# Shaping a minibinder for a clostridial JAB domain

The target is a JAB domain-containing protein from Clostridia.

Target sequence: MENSLVNQGVNFVEKNMVVENDDRKIKICNSILQIMYKYIQIVRKSCEAGGILIGRENSGNSNLIIEYVTEPMASDKRSRCRFSRKDKGHLEFFKKVYEENSEIYGYIGEWHTHPENIPHYSFIDANNWKKIGEEMKDRNQYHIIVGIQQVGIWEYNADKKKITQICSVDWKGILKENETLF

Starting binder: MISFSGLSPSVKRAVKAFLNASGDDPSEAFEAFLDFYDDDDDFDDDDDEQRRLFFLFLALFPPKREEQ

Predicted complex (target, then binder):
């Protein structure tokens, strides 16, 4: 059986990701996973994509729900191995979400894609996350790297200044495969 | 509070414009801030300053926690 033309169906992200970390639950909504899935770097020459993660926090138990992301915009700098968030539209989108939802939403962290099956942060990623942590010393940040086979989530611990991978899931475990559209 | 140490003169001007406008009209302060963010080409060349301004902007919009 030949497989030279790999047919991939249109895949829906059916399941949320739910992570327990330090006695809080972190829910990554299937809606934002679906958005990020559109940008997986299957073709080697495709550019990295990314944006910010926007979520809300429960005052009683600090559970976190990540429900909005921004996507690449015209003034962002993109290459095969770099995504740099430059466009003012990321801030405009954040303000819109904030105002439209009773001011309960906040910045959670960043997401971007890698052209590898199982993603891991680079030295450049770690350095950037540390610089973000210096700007937000009063809370942890959560960052997502989207690989071809898996999506990973890292926590930057603001107090300890330490990066820890808190979850990794296979796309196949959260997708529902539909008929091929191509 | 917000630290302004190490900010370039153009970022300090933007922060001053925001503070002058923010007393009675937060929407006007936001527009002034966004105009500076958009108009200053130096941000595009200095990732540290753009990061600094990005998070100063976010500090204007502190999230309310959900009540049970």
């Amino acid at each position: 059986m030949e497989n030279s033309l790999v047919n991939q169906g249109v895949n829906f992200v059916e399941k949320n990701m739910v992570v327990e970390n330090d006695d809080r639950k972190i829910k990554i909504c299937n809606s934002i996973l679906q958005i990020m899935y559109k940008y997986i770097q299957i073709v080697r020459k495709s550019c990295e994509a990314g944006g910010i993660l926007i979520g809300r926090e429960n005052s009683g138990n600090s559970n976190l729900i990540i429900e909005y992301v921004t996507e690449p915009m015209a003034s962002d700098k993109r290459s095969r191995c770099r995504f740099s968030r430059k466009d003012k539209g990321h801030l405009e989108f954040f303000k819109k979400v904030y105002e439209e939802n009773s001011e309960i939403y906040g910045y959670i962290g960043e997401w971007h894609t890698h052209p590898e099956n199982i993603p891991h942060y680079s030295f450049i990623d770690a350095n950037n996350w540390k610089k973000i942590g210096e700007e937000m010393k009063d809370r942890n940040q959560y960052h997502i790297i989207v690989g071809i086979q898996q999506v990973g989530i890292w926590e930057y611990n603001a107090d300890k200044k330490k990066i820890t991978q808190i979850c990794s899931v296979d796309w196949k475990g959260i997708l529902k495969e539909n008929e091929t559209l191509f | 509070m917000i630290s302004f140490s190490g900010l370039s003169p153009s970022v300090k001007r933007a922060v001053k414009a925001f503070l002058n406008a923010s007393g009675d009209d937060p929407s006007e302060a936001f527009e002034a801030f966004l105009d500076f963010y958009d108009d200053d080409d130096d941000f595009d060349d200095d990732d540290d300053e753009q990061r600094r301004l990005f998070f100063l902007f976010l500090a204007l919009f502190p999230p309310k926690r959900e009540e049970q």

Every structure and outcome here is a prediction from computer-modelled interfaces, not a measurement.

## The helices and the tail

Q: Binder D38 and D47 form salt bridges with target K88 and R82/K86, L58 packs against target F94 and Y107, and R65 against target S59. What does D38E/D47N/L58A/R65Y do?

A: Predicted affinity falls sharply, and the model finds no reliable pose. Shrinking L58 and neutralizing D47 are plausible causes, but no swap is isolated.

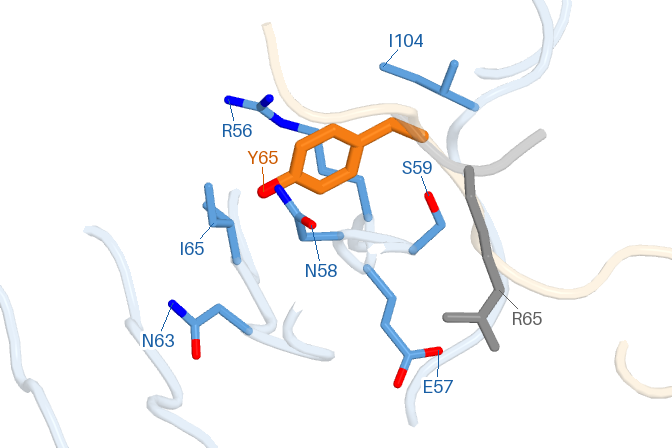
R65Y near target E57, S59 and I104, with the old side chain gray, the new one orange and target residues blue. In every panel, a dashed line is a polar contact in that particular model; the text follows the consensus of the predictions, so the two can differ.

Q: What if R65G alone removes the side chain lying against target S59?

A: Predicted affinity hardly moves. Glycine makes no lasting contact, so the arginine probably contributes little here.

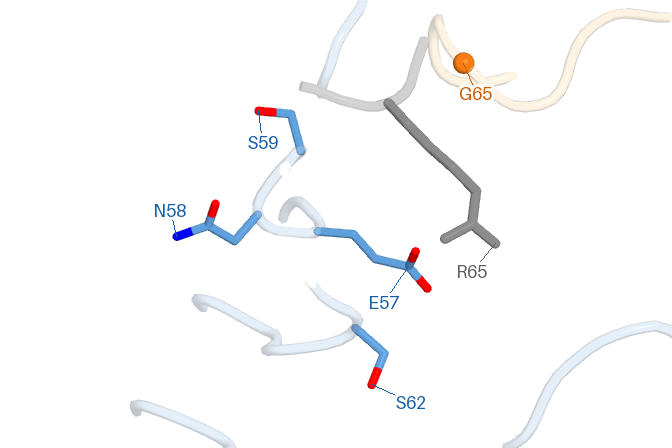
R65G near target E57, N58 and S59.

Q: Binder Y37 lies against target K88 and L91, and L58 against F94 and Y107. The backbones of P62 and E66 hydrogen-bond to target Y98 and S59. How does Y37F/L58N/P62L/E66A fare?

A: The mutant is far less likely to bind, by the model, and has no convincing placement. Polar asparagine may suit L58's aromatic surroundings poorly.

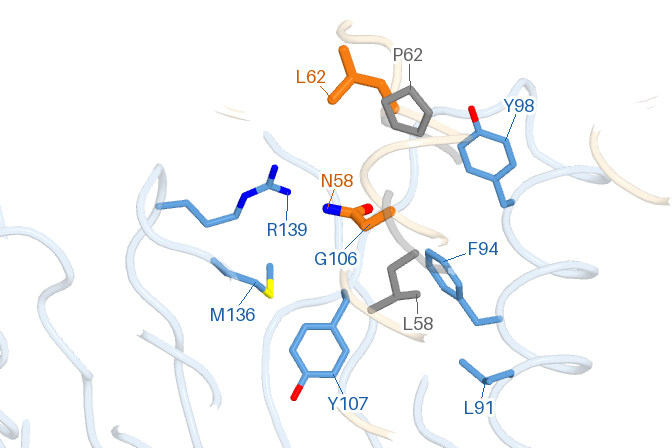
L58N and P62L near target F94, Y98 and Y107.

Q: Binder K64 holds target E103 through packing, a backbone hydrogen bond and a salt bridge. Does K64R matter?

A: The modelled interface is about as good as before. Arginine loses the salt bridge but keeps the other contacts, which may matter more.

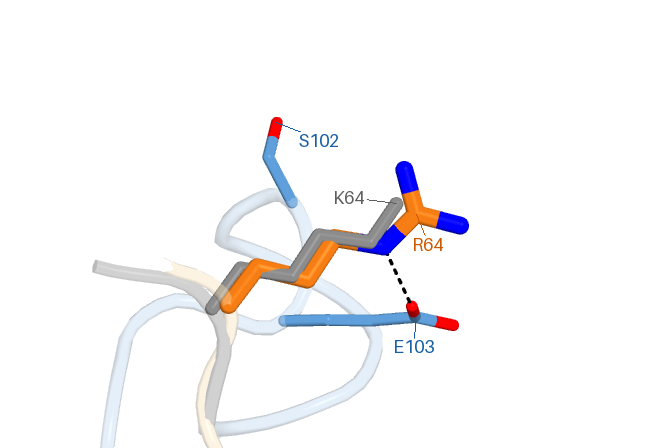
K64R beside target S102 and E103.

Q: Binder A29, in helix 2, has no regular contact with the target. What comes of A29L?

A: Predicted affinity is essentially unchanged. Leucine finds no partner either, so the starting design remains the parent.

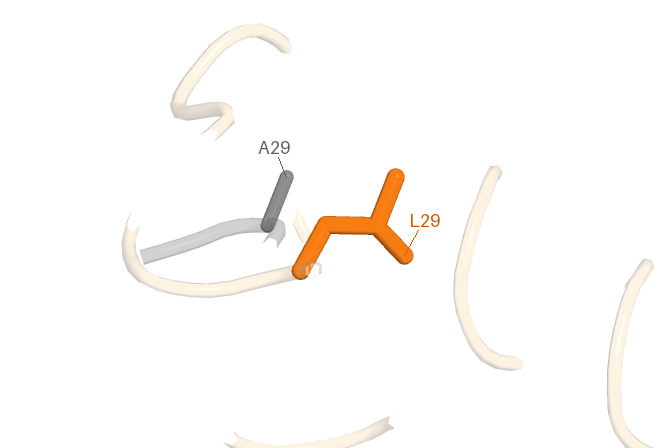
A29L, with no target residue close enough to draw.

## Helix 2 and its neighbours

Q: Binder F30 rests on target K95, L34 on E92, and F55 on Y107, I132, E135 and M136. E66 contacts target S59 and I104. What follows F30M/L34I/F55Y/E66M?

A: Predicted affinity rises greatly, and this mutant becomes the parent. M30 packs against target F94, K95 and Y98, and I34 against K88, L91, E92 and K95. Y55 hydrogen-bonds to target R85 and E110, while M66 keeps the I104 contact. Broader packing and a hydroxyl with polar partners probably both help, though the credit cannot be divided.

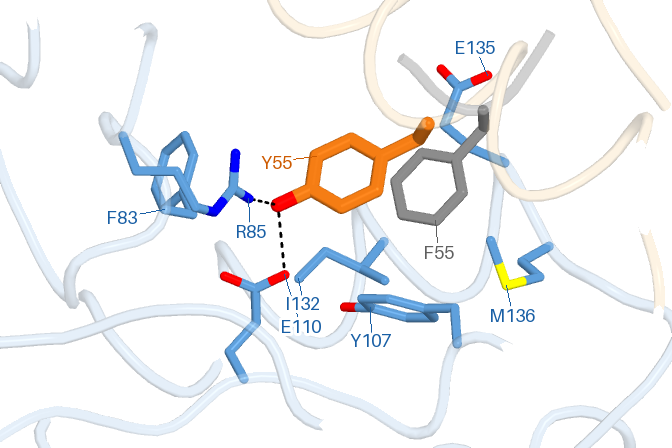
F55Y among target R85, Y107, E110 and I132.

Q: Binder P26 and E31 graze target E103 and K95, I34 sits among K88, L91, E92 and K95, and R51 touches K131. What about P26R/E31W/I34L/R51K?

A: The modelled interface deteriorates badly, leaving no dependable pose. Leucine may fit position 34 less well, but the starting design bound in the model with it, so the other swaps are also suspects.

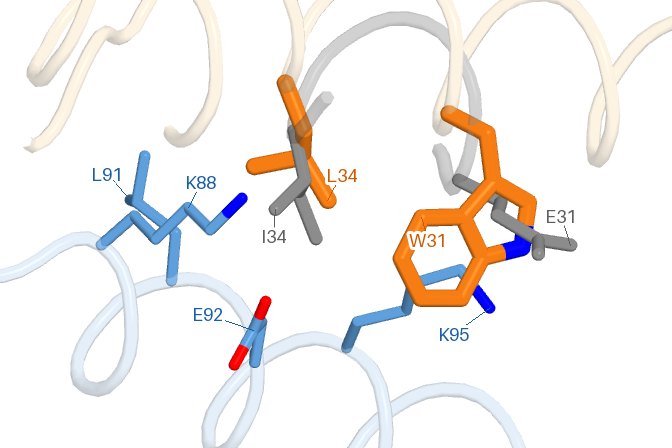
I34L and E31W near target K88, L91, E92 and K95.

Q: Binder D41 lies in a loop with no persistent target contact. Does D41R make a difference?

A: It is expected to enhance affinity, and joins the parent. R41 makes no steady contact either, and binder S27 loses its hydrogen bond to target K95. The contacts do not explain the gain.

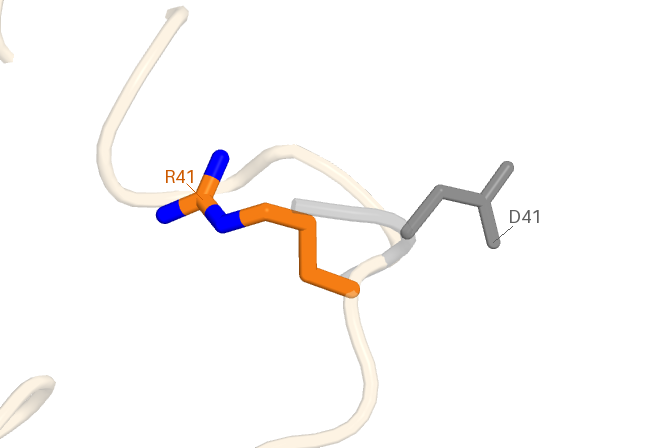
D41R, with no target residue within drawing range.

## Around target F94 and Y98

Q: Binder M30 packs against target F94, K95 and Y98, and F61 against Y98. R65 now pairs with target E57, and M66 brushes S59. What does M30F/F61L/R65G/M66E bring?

A: Predicted affinity drops steeply, with no trustworthy pose. Two of these swaps undo part of the earlier favorable set, perhaps costing methionine's adaptable packing. R65G was tolerated before, but now removes a salt bridge.

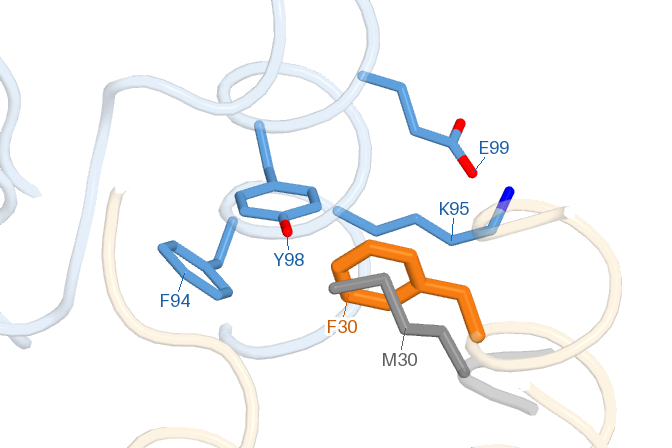
M30F near target F94, K95, Y98 and E99.

Q: Binder F57 lies against target L91 and F94, and P62's backbone bonds to Y98. L56 skims target E135, and E67 skims S59 and G60. How about L56Q/F57Y/P62F/E67I?

A: By the model, binding is much less likely, and no clear pose emerges. Losing proline may loosen the loop, or Y57 may bury an unpaired hydroxyl.

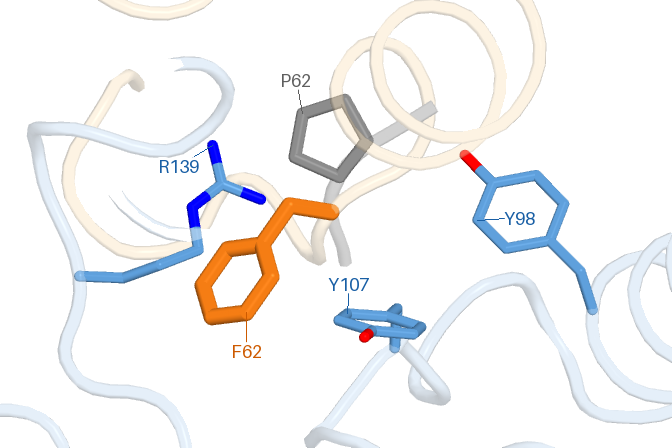
P62F near target Y98, Y107 and R139.

Q: Binder F61 leans on target Y98. What does F61L do by itself?

A: Predicted affinity holds level, and the parent stays. L61 reaches target F94 as well as Y98, while binder F57 loses F94. An aromatic ring seems unnecessary here, which points to the other swaps in M30F/F61L/R65G/M66E.

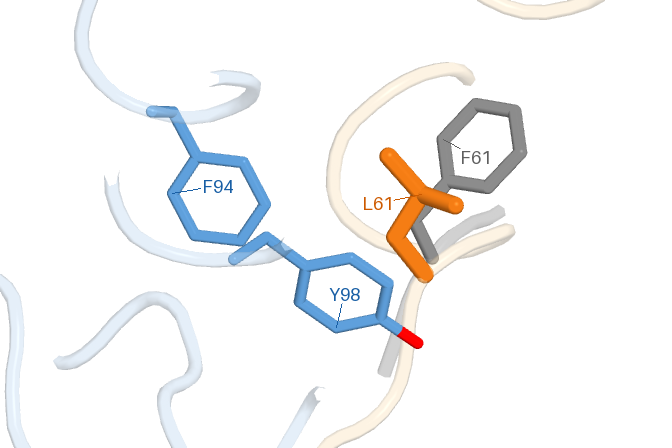
F61L beside target F94 and Y98.

## Around target R85 and K86

Q: Binder I34, Y37 and D38 all touch target K88, Y37 also bonds to the K86 backbone, and F54 nestles among I52, R85, H90 and L91. What happens with I34S/Y37R/D38S/F54M?

A: The modelled interface deteriorates severely, and the binder's placement is uncertain. The swaps likely strip away packing and a salt bridge while adding positive charge beside lysines.

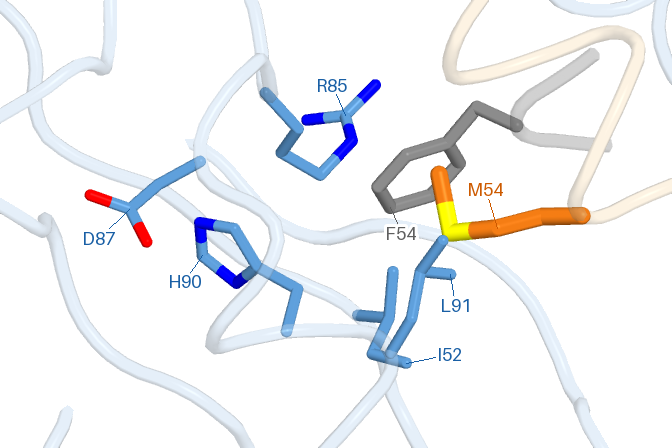
F54M, overlaid on the parent's pose, near target I52, R85, H90 and L91.

Q: Binder D47 has no steady partner, D48 pairs with target K131, R51 sits near target R82 and K131, and F61 touches Y98. What is the effect of D47E/D48E/R51D/F61L?

A: Predicted affinity rises, making this the parent. D51 forms salt bridges with target R85 and K86, E48 keeps K131, E47 grazes K77 and K86, and L61 packs against F94 and Y98. F61L alone was neutral, so the helix 3 swaps probably account for the gain, most plausibly by turning repulsion at 51 into attraction.

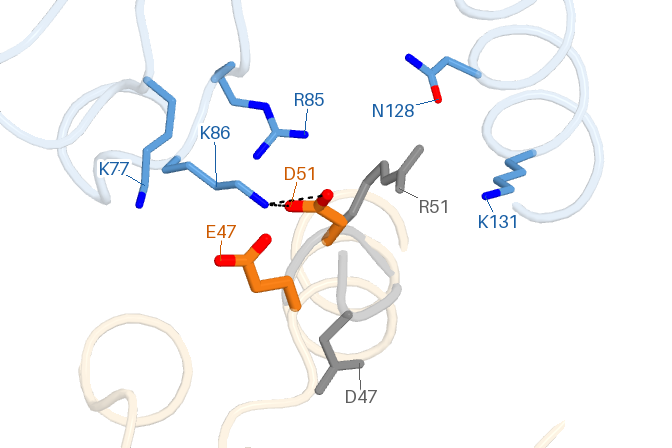
R51D and D47E near target K77, R85, K86 and K131.

Q: Binder S27 hydrogen-bonds to target K95 and E99. Y55 bonds to target R85 and packs against Y107, I132 and E135. R65 pairs with target E57, and E67 is free. What of S27A/Y55W/R65L/E67R?

A: This mutant is expected to reduce affinity. A27 loses its hydrogen bonds, and L65 trades the salt bridge for contact with target S59. W55 bonds to target E110 but leaves R85 and Y107. Any of these losses could contribute.

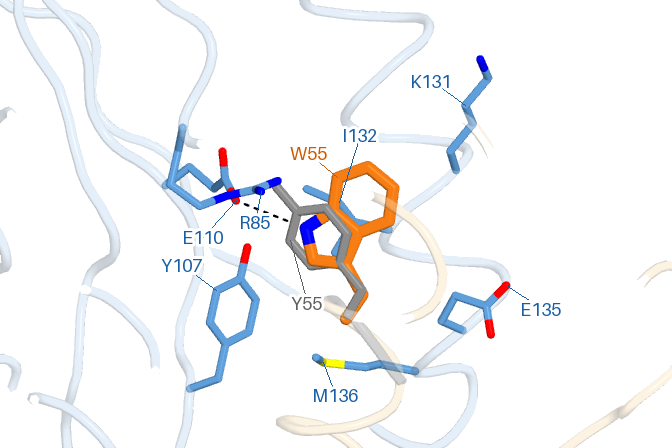
Y55W among target R85, Y107, E110 and I132.

Q: Can Y55D alone replace the tyrosine lying against target R85, Y107, I132 and E135?

A: Predicted affinity falls a long way, and the pose shifts. D55 does form a salt bridge with target R85 and a hydrogen bond to Y107. These apparently cannot make up for the ring's bulk, and nearby target glutamates may repel the new charge.

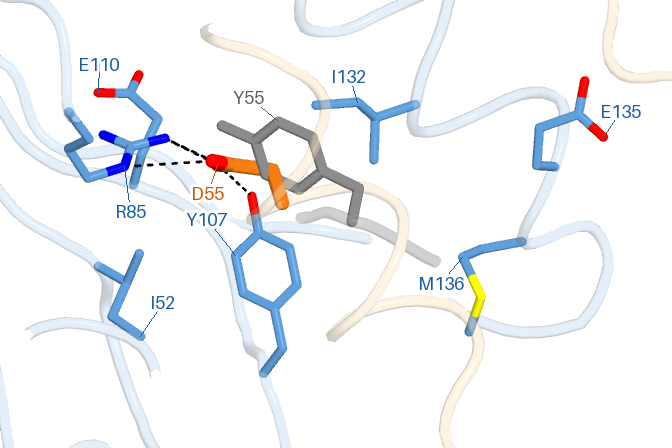
Y55D near target R85, Y107, E110 and E135.

Q: Binder D51 pairs with target R85 and K86, F54 packs among I52, R85, H90 and L91, K64 holds E103, and E67 has no partner. What results from D51K/F54M/K64A/E67L?

A: The mutant is much less likely to bind, by the model, and lacks a credible pose. Lysine at 51 probably restores the repulsion, though losing the F54 ring or K64 side chain may also count.

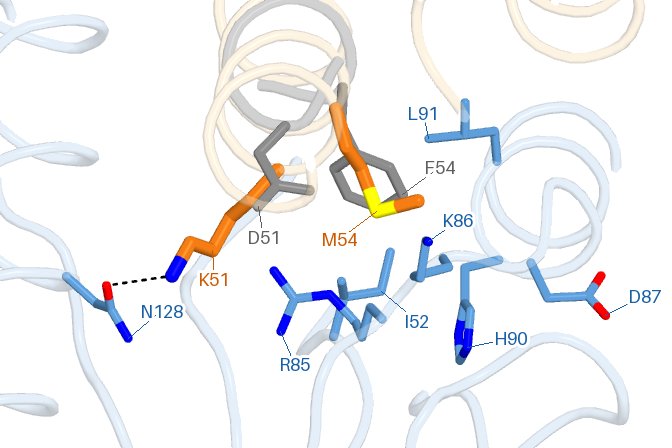
F54M and D51K near target R85, K86, H90 and L91.

## What the target wants

The best design carries F30M/L34I/D41R/D47E/D48E/R51D/F55Y/F61L/E66M. Its interface is confidently modelled, and its predicted affinity far exceeds that of the start.

Final binder: MISFSGLSPSVKRAVKAFLNASGDDPSEAMEAFIDFYDDDRDFDDDEEEQDRLFYLFLALLPPKRMEQ

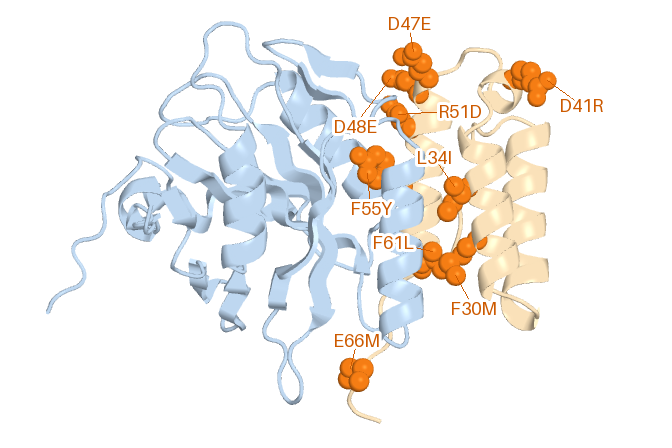
The final complex, with the target pale blue, the binder pale orange and changed side chains as orange spheres.

The predictions favor hydrophobic side chains at binder 34, 54, 57, 58 and 61, covering target L91, F94 and their neighbours, with methionine at 30 against target K95. Position 61 accepts leucine or phenylalanine. At binder 55 they favor tyrosine, which fills the space by target Y107 and I132 while bonding to R85.

Around that core, the best model has acids at binder 38, 48 and 51 facing target K88, K131 and R85/K86. Binder S27 and Y37 add hydrogen bonds, R52 pairs with target E135, and the backbones of P62 and K64 anchor the tail to target Y98 and E103. Arginine at binder 41 is favored for no evident reason.

The predictions argue against aspartate at binder 55. Less firmly, since these swaps came in groups, they disfavor positive charge at 51, small or polar residues at 58, and replacing F54 or P62.